# Antibody replacements against a Bacillus cereus group SH3b domain-containing protein

The target is an SH3b domain-containing protein from the Bacillus cereus group.

Target sequence: MLKRKMSVFVLSFLTLAATFFPSGHAAFADGPGYYTVMSNGEYVNMRSGPSTRYGIMLAYKPGSFLYVDCYKHGAYITGYYGTSNIWNHVYDPNLNTYGYISDTYMYTGSSSPVVPMCHSDR

Starting antibody Fv: VH: DVQLQESGPGLVKPSQSLSLTCSVTGYSIDDLVLWNWIRQFPGNKLEWMGYILSVDEIDYNPSLKNRVSITRDTSKNQFFLKLNSVTAEDTARYYCTRFNTASSYWGQGTLVTVSA VL: DIVMTQSQKFMSTSVGDRVSITCKASQNVEKYLAWYQQKPGQSPKLLIYSATKKATGVPDRFTGSGSGTDFTLTINNMKSEDLADYFCQQFHMSPKTFGAGTKLELK

Co-folded model of the target and the binder:
């Protein structure tokens, strides 16, 4: 899973800007922040919960950026990055609301969670 | 401005199929949002019938899934409702809608009466 | 199916009043709840999405609150143009389901 670290290319777009970039920003690959939706061309659903039993809110094309603040365990999904039960709680600023996307469709640089677990009231 | 307009026969005989067209302007039905059919019965009760997001992502109300199909024609920017084996209980105003969570656009609705 | 209950079918009110319309879900729907307004002869109009967020163009006197199973639509300083049917709708689980509606009437 060589493409799971988003920091390599999102922060490496900053190689135009990051040839003189402080290493603090370039080293900041984990934690809440924007992450890229990845797929083999299929659309990736945002859902109202961490399984396919929850309603689809809308879908995203590969390359979309979404803010991730926390994760939950849910249904096992086999997606672009393999099989996982990790679901990221994501924010779309155009909707001003949150939903869930399987981590198997998000470039985070790790198959383990890169954000804290959500509080139970999410 | 987004506009949705329902069209189709206003009168359908029992046991036949109801077929409706939703014509969309202002947005492409290829947008990755939910394109729904919702009906409103006499007495104002609303029932979600289903949506199409893409050719591979369609969901139906389980109470109707054996009778209902939703399809689309992206070249005409239209999506369609077919409801088989109708009875008088399917008499309602039928709406097509666009839902992306933060917005919900509805057509004016078309009345369909099922009567012999 | 998740049943959405609006226990008040009719509410009598006056211009200027604060009106609260309630909606209860039979199961936890978190914040995946919308409120619609429908005036006679018109299509439903989205007022509130995600339980508390106002849709574009909705006057500030409309507010949504609640989460989980108990939700409220509040109209502060009620105006005559607010006389309508109001429906809650959950979009947490399939099938999407609506409340039976609450009709606001003048006293």
């Amino acid at each position: 899973m060589l493409k799971r670290k988003m920091s390599v290319f999102v922060l490496s777009f900053l190689t135009l800007a990051a040839t003189f970039f402080p290493s603090g920003h370039a080293a900041f690959a984990d934690g809440p922040g924007y992450y890229t939706v990845m797929s083999n061309g299929e659309y990736v659903n945002m859902r109202s919960g961490p399984s396919t039993r929850y309603g689809i809110m809308l879908a995203y094309k590969p390359g979309s950026f979404l803010y991730v603040d926390c994760y939950k365990h849910g249904a096992y999904i086999t997606g672009y990055y393999g099989t996982s039960n990790i679901w990221n709680h994501v924010y779309d600023p155009n909707l001003n609301t949150y939903g869930y996307i399987s981590d198997t469709y998000m470039y985070t640089g790790s198959s383990s969670p890169v954000v804290p677990m959500c509080h139970s009231d999410r | 401005d987004v506009q949705l307009q329902e069209s189709g026969p206003g009168l359908v005989k029992p046991s036949q199929s109801l077929s409706l067209t939703c014509s969309v302007t202002g947005y492409s039905i290829d947008d990755l949002v939910l394109w729904n059919w919702i009906r409103q019965f006499p007495g104002n009760k609303l029932e979600w019938m289903g949506y199409i997001l893409s050719v591979d992502e369609i969901d139906y109300n389980p109470s109707l899934k054996n009778r209902v199909s939703i399809t689309r024609d992206t070249s005409k920017n239209q999506f369609f409702l077919k409801l088989n084996s109708v009875t008088a209980e399917d008499t309602a105003r039928y709406y097509c809608t666009r839902f992306n969570t933060a917005s919900s656009y509805w057509g004016q609705g078309t009345l369909v009466t099922v009567s012999a | 199916d998740i049943v959405m209950t609006q226990s008040q079918k009719f509410m009598s009110t006056s211009v200027g009043d604060r009106v609260s319309i309630t909606c209860k879900a039979s199961q936890n729907v978190e914040k995946y709840l919308a409120w619609y307004q429908q005036k006679p002869g018109q299509s439903p109009k989205l007022l509130i999405y995600s339980a508390t967020k106002k849709a574009t163009g909705v006057p500030d006197r409309f507010t949504g609150s609640g989460s989980g199973t108990d939700f409220t639509l509040t109209i502060n300083n009620m105006k005559s143009e607010d006389l309508a049917d109001y429906f809650c709708q959950q979009f947490h689980m399939s099938p999407k389901t609506f409340g039976a509606g609450t009709k606001l009437e003048l006293k």

All structures and binding effects here are computational predictions, not measurements.

## Heavy D30T

Heavy Asp30 (numbering is sequential along each chain) sits in CDR-H1 and makes no steady target contact. Engineered into the starting design, D30T is predicted to tighten binding, and the mutant becomes the reference. Thr30 makes no steady contact either, so the contacts don't explain the gain.

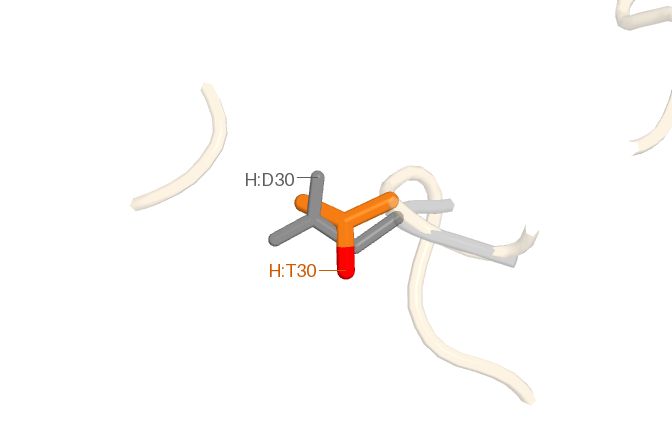
Heavy D30T, with no target residue near enough to draw; close-ups show old side chains in gray, new ones in orange and target residues in blue. Dashes in these pictures mark polar contacts in a single prediction; the text follows the consensus of the predictions, so the two can differ.

## Light S50L

Light Ser50 in CDR-L2 hydrogen-bonds to target Thr97. S50L is predicted to weaken binding, so serine stays. Leucine has no hydroxyl and only grazes target Leu95 and Thr97. Light Tyr49 also loses its hydrogen bond to the Leu95 backbone, and light Lys53 leaves target Asn96. The extra bulk probably disturbs this whole patch.

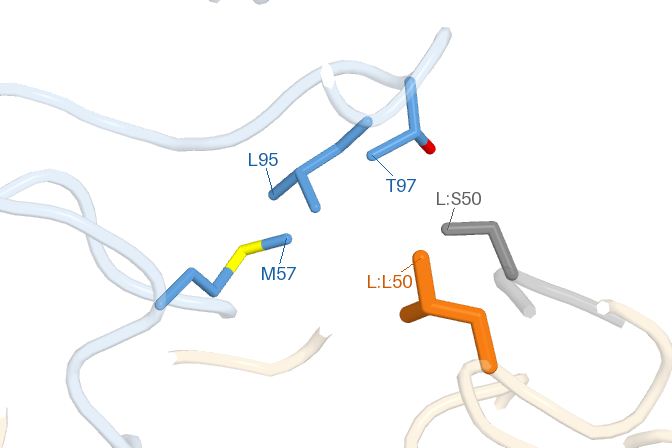
Light S50L with target Met57, Leu95 and Thr97.

## Heavy L32Y + L53I

Heavy Leu32 in CDR-H1 touches target Tyr43, Ala59, Tyr60 and Lys61, and shares a backbone hydrogen bond with Ala59. Heavy Leu53 in CDR-H2 also rests on Ala59. This mutant is expected to bind more loosely than the reference and is dropped.

Tyr32 loses Tyr60 and the backbone bond, while Ile53 trades Ala59 for target Ile56. Heavy Tyr51 gains contact with Ile56, and light Lys53 bonds to the target Asn96 backbone. The reduced grip on Ala59 may outweigh those gains, but neither replacement can be blamed alone.

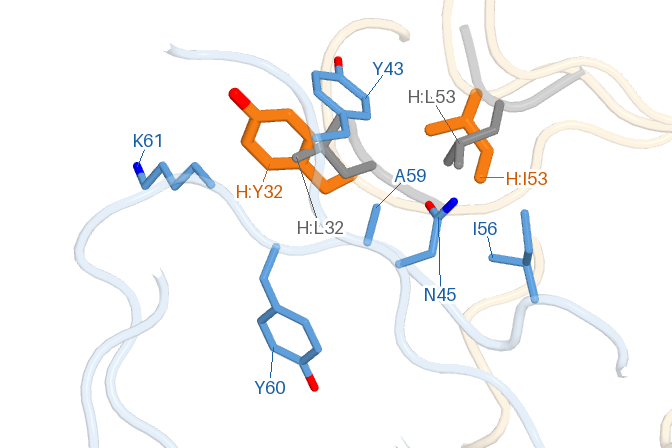
Heavy L32Y + L53I with target Tyr43, Asn45, Ile56, Ala59, Tyr60 and Lys61.

## Light K53N

Light Lys53 in CDR-L2 lies against target Asn96. The modelled interaction is essentially unaffected by K53N, and the reference keeps lysine. Asn53 hydrogen-bonds to the Asn96 backbone instead, which looks like an even trade and suggests that the positive charge is dispensable.

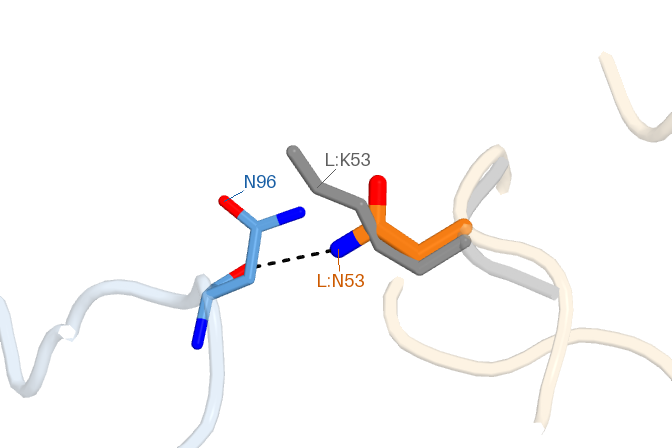
Light K53N with target Asn96.

## Heavy F99L

Heavy Phe99 in CDR-H3 only brushes target Met57. In predicted binding, the F99L mutant is severely impaired, so it is discarded. No reliable pose emerges to inspect. With so little direct contact to lose, the aromatic ring may matter mainly as support for the loop.

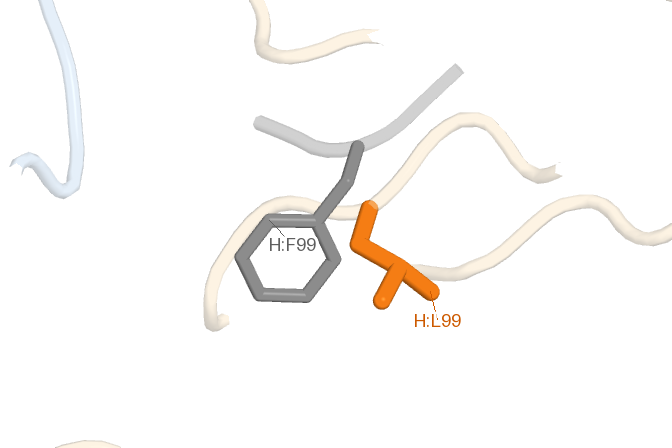
Heavy F99L, with no target residue near enough to draw.

## Heavy L32E + S54A

Heavy Leu32 still touches target Tyr43 and the Ala59 to Lys61 stretch, while heavy Ser54 in CDR-H2 has no steady partner. By prediction, this mutant should bind more tightly, and it becomes the reference.

Glu32 keeps Tyr43 and the backbone bond to Ala59 but gives up the other packing. Ala54 makes no steady contact. Meanwhile, heavy Asp31 reaches Tyr43, heavy Leu53 adds target Ile56, and heavy Thr101 bonds to the target Met57 backbone. The heavy loops seem to seat better, though the credit belongs to the pair.

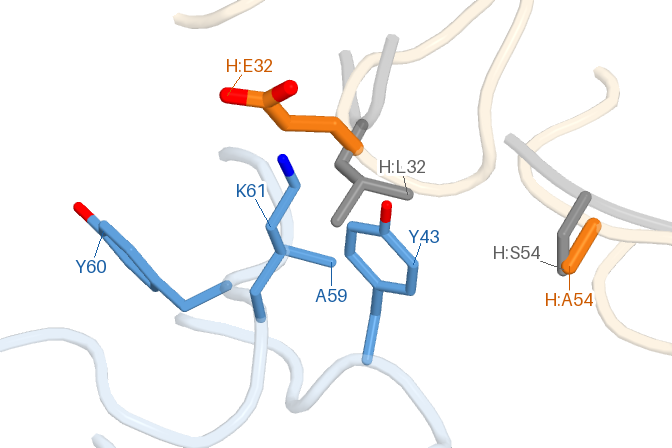
Heavy L32E + S54A with target Tyr43, Ala59, Tyr60 and Lys61.

## Heavy L53T

Heavy Leu53 now bridges target Ile56 and Ala59. Put into the reference, L53T is computed to loosen binding sharply and is not kept. The pose becomes too uncertain to read. Threonine is probably too short and polar for this hydrophobic surface, and it shares beta-branching with the isoleucine tried earlier.

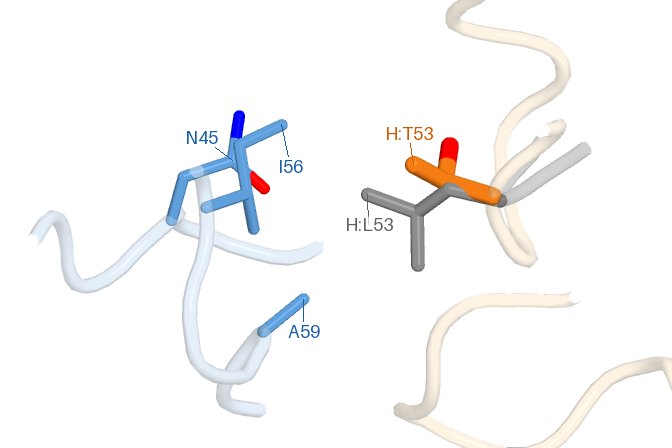
Heavy L53T with target Asn45, Ile56 and Ala59.

## Heavy F99W

Back in CDR-H3, heavy Phe99 has only its glancing contact with target Met57. F99W is predicted to strengthen binding, making this mutant the reference. Trp99 packs properly against Met57, and heavy Glu57 gains a salt bridge to target Arg47. Methionine pairs well with aromatic faces, and the order Leu, Phe, Trp suggests that a larger ring fills this space better.

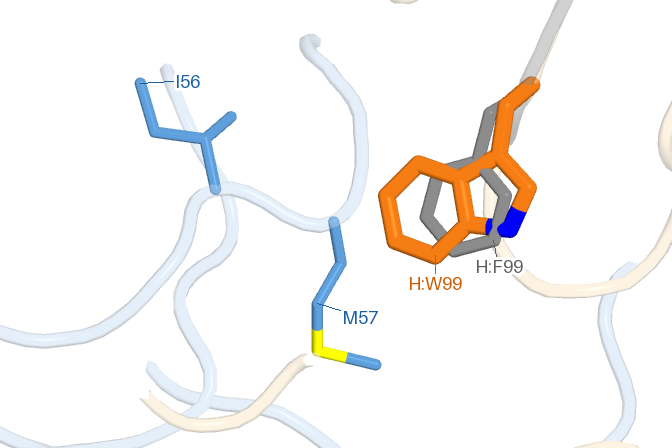
Heavy F99W with target Ile56 and Met57.

## Heavy N100L

Heavy Asn100 in CDR-H3 rests against target Leu58. The N100L mutant is expected to bind far more loosely, so asparagine stays. There is no trustworthy pose. A hydrophobic neighbour might seem to invite leucine, but the asparagine amide may be needed to shape the loop.

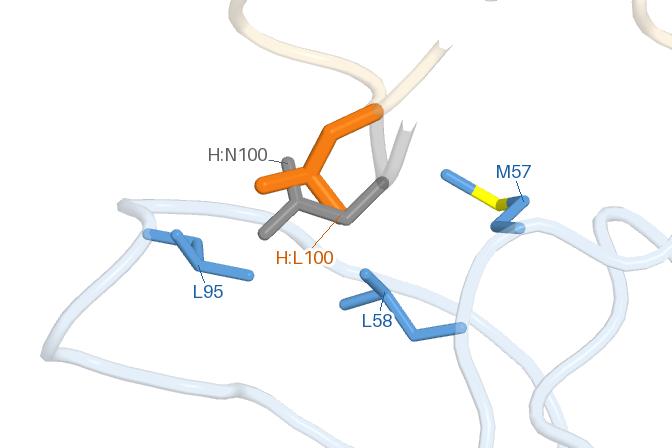
Heavy N100L with target Met57, Leu58 and Leu95.

## Heavy E32Y

Heavy Glu32 touches target Tyr43 and holds the backbone bond to Ala59. The predicted interaction suffers with E32Y, and the reference stands.

Tyr32 keeps both contacts, hydrogen-bonds to Tyr43, and packs against target Ala59 and Lys61. However, packing is lost between heavy Asp31 and Tyr43, heavy Asn100 and target Leu58, and light His92 and target Ser48. The ring probably improves its own contacts at the expense of the overall fit.

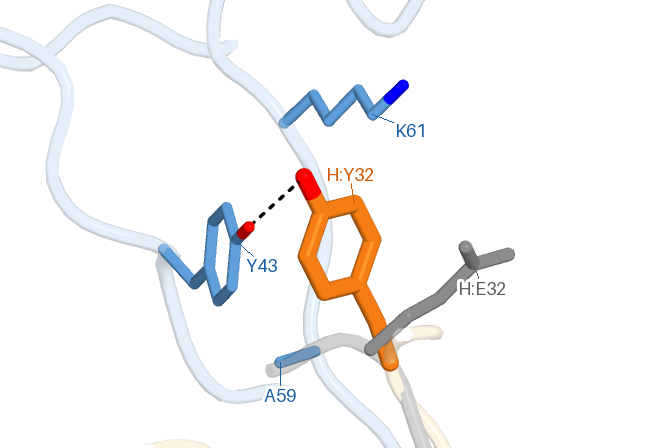
Heavy E32Y with target Tyr43, Ala59 and Lys61.

## Heavy E32Y + A102T

This mutant again replaces heavy Glu32, the partner of target Tyr43 and Ala59, along with heavy Ala102, which touches target Leu95 from CDR-H3. Predicted binding is badly impaired, and neither replacement is kept.

Tyr32 packs on Tyr43 and Ala59 without the backbone bond, and Thr102 still touches Leu95. Heavy Glu57 gains a hydrogen bond to target Asn45, but heavy Asp31, heavy Leu53 and light His92 all lose packing. Since E32Y alone costs less, threonine likely adds to the damage, perhaps by crowding Leu95.

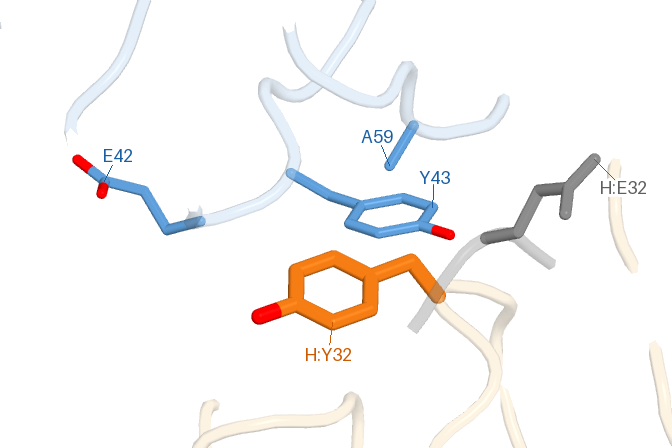
Heavy E32Y from the double mutant, with target Glu42, Tyr43 and Ala59.

## Light H92N

Light His92 in CDR-L3 packs against target Ser48 and Tyr54, hydrogen-bonds to Ser48, and pairs backbones with target Gly55. In the model, H92N should bind far less tightly than the reference, so histidine stays.

Asn92 retains the hydrogen bonds and Tyr54 but loses the Ser48 packing. The heavy chain shifts too: Glu32 loses its backbone bond to target Ala59, and Asp31 and Leu53 lose packing. New hydrogen bonds from heavy Glu57 and light Tyr32 don't compensate. The shape of the imidazole ring seems to matter beyond its hydrogen bonding.

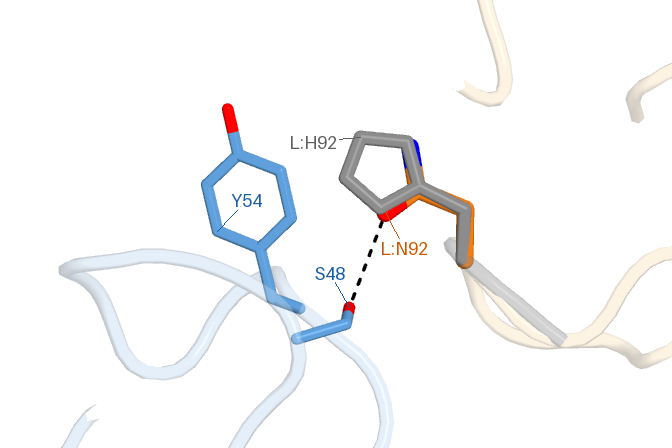
Light H92N with target Ser48 and Tyr54.

## Heavy V55G

Heavy Val55 in CDR-H2 has no steady target contact. Built into the reference, V55G is predicted to loosen binding and is set aside. Gly55 has no steady contact either. Heavy Thr30 and Ala54 now engage target Tyr43 in place of Asp31, while heavy Glu57 leaves target Ile56 and heavy Asn100 leaves target Leu58. Glycine's flexibility may let the loop slip into a poorer arrangement.

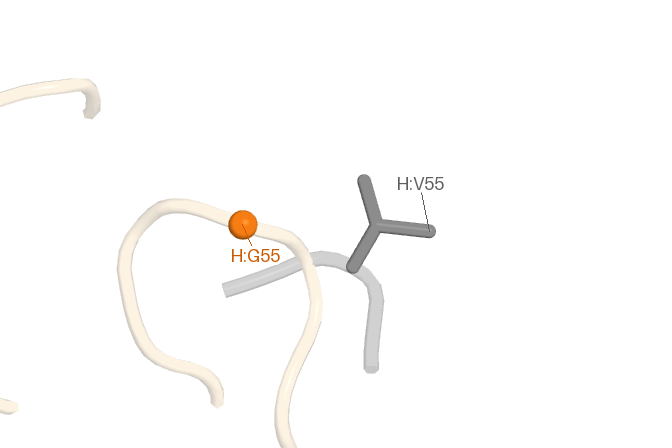
Heavy V55G, with the old binder overlaid on the new pose and no target residue near enough to draw.

## Light Y32K

Light Tyr32 in CDR-L1 packs against target Ser48 and Met57. Y32K is predicted to weaken binding greatly, and tyrosine is retained. Lys32 touches the same residues and even bonds to the Ser48 backbone, while heavy Glu57 gains a bond to target Asn45. The contacts alone don't explain the drop, but a flexible, charged chain may be a poor substitute for a ring beside methionine.

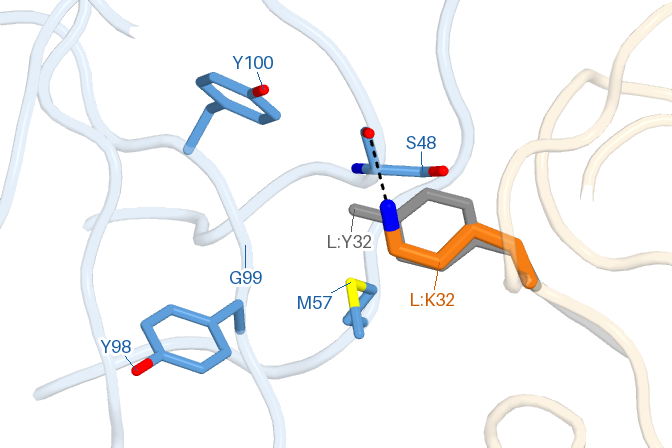
Light Y32K with target Ser48, Met57, Tyr98, Gly99 and Tyr100.

## Heavy L34R

Heavy Leu34 in CDR-H1 sits against target Ile56. The L34R mutant is expected to bind much more loosely and is dropped. No dependable pose is found. Arginine plausibly forces a long, charged side chain into a hydrophobic contact.

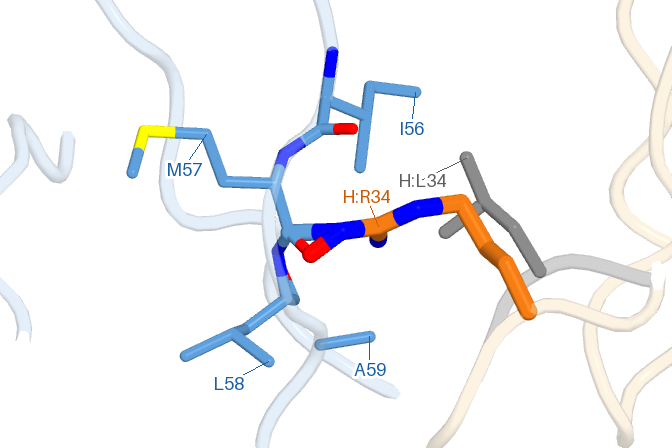
Heavy L34R with target Ile56, Met57, Leu58 and Ala59.

## Heavy A102P + light Y32I

Heavy Ala102 touches target Leu95, and light Tyr32 covers target Ser48 and Met57. The predicted interaction suffers greatly, so the reference is unchanged. The pose is again unresolved. Proline could distort CDR-H3 and isoleucine removes the ring beside Met57, but their effects can't be separated.

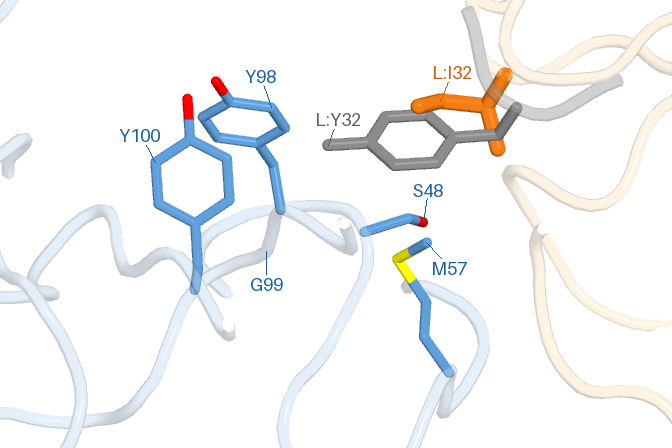
Light Y32I from the double mutant, with target Ser48, Met57, Tyr98, Gly99 and Tyr100.

## What this target wants from a binder

The best design carries heavy D30T + L32E + S54A + F99W. It has a confidently modelled interface and is predicted to bind far better than the starting antibody.

Final sequence: VH: DVQLQESGPGLVKPSQSLSLTCSVTGYSITDEVLWNWIRQFPGNKLEWMGYILAVDEIDYNPSLKNRVSITRDTSKNQFFLKLNSVTAEDTARYYCTRWNTASSYWGQGTLVTVSA VL: DIVMTQSQKFMSTSVGDRVSITCKASQNVEKYLAWYQQKPGQSPKLLIYSATKKATGVPDRFTGSGSGTDFTLTINNMKSEDLADYFCQQFHMSPKTFGAGTKLELK

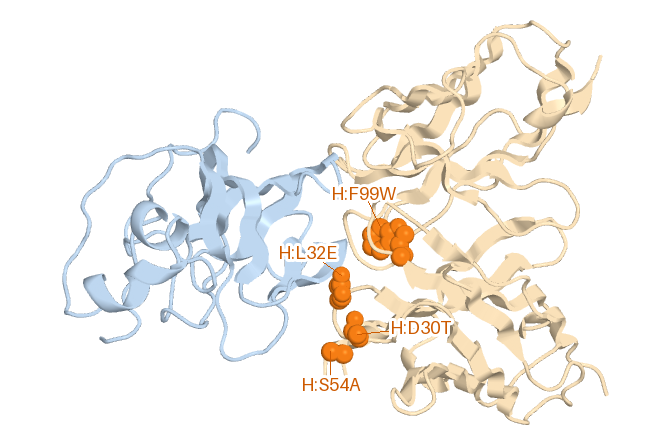
The final complex, with the target pale blue, the binder pale orange and the replaced side chains as orange spheres.

The predictions favor a close fit along target Ile56 to Ala59. That means aromatics against Met57 (heavy Trp99 and light Tyr32), leucines against Ile56 (heavy 34 and 53), and heavy Asn100 beside Leu58. Heavy Glu32, adopted together with Ala54, holds the backbone bond to Ala59, while heavy Glu57 pairs with target Arg47.

Around that core, they favor light His92 at target Ser48 and Tyr54, a small heavy Ala102 at target Leu95, and light Ser50's hydroxyl at target Thr97. Light 53 accepts lysine or asparagine. Residues without steady contact matter too, with threonine preferred at heavy 30 and valine at heavy 55.

The predictions argue against charged or polar replacements in the hydrophobic contacts, loss of the interface rings, tyrosine at heavy 32, extra bulk at light 50 or heavy 102, and glycine at heavy 55. A new contact is not enough if the rest of the interface shifts to make room for it.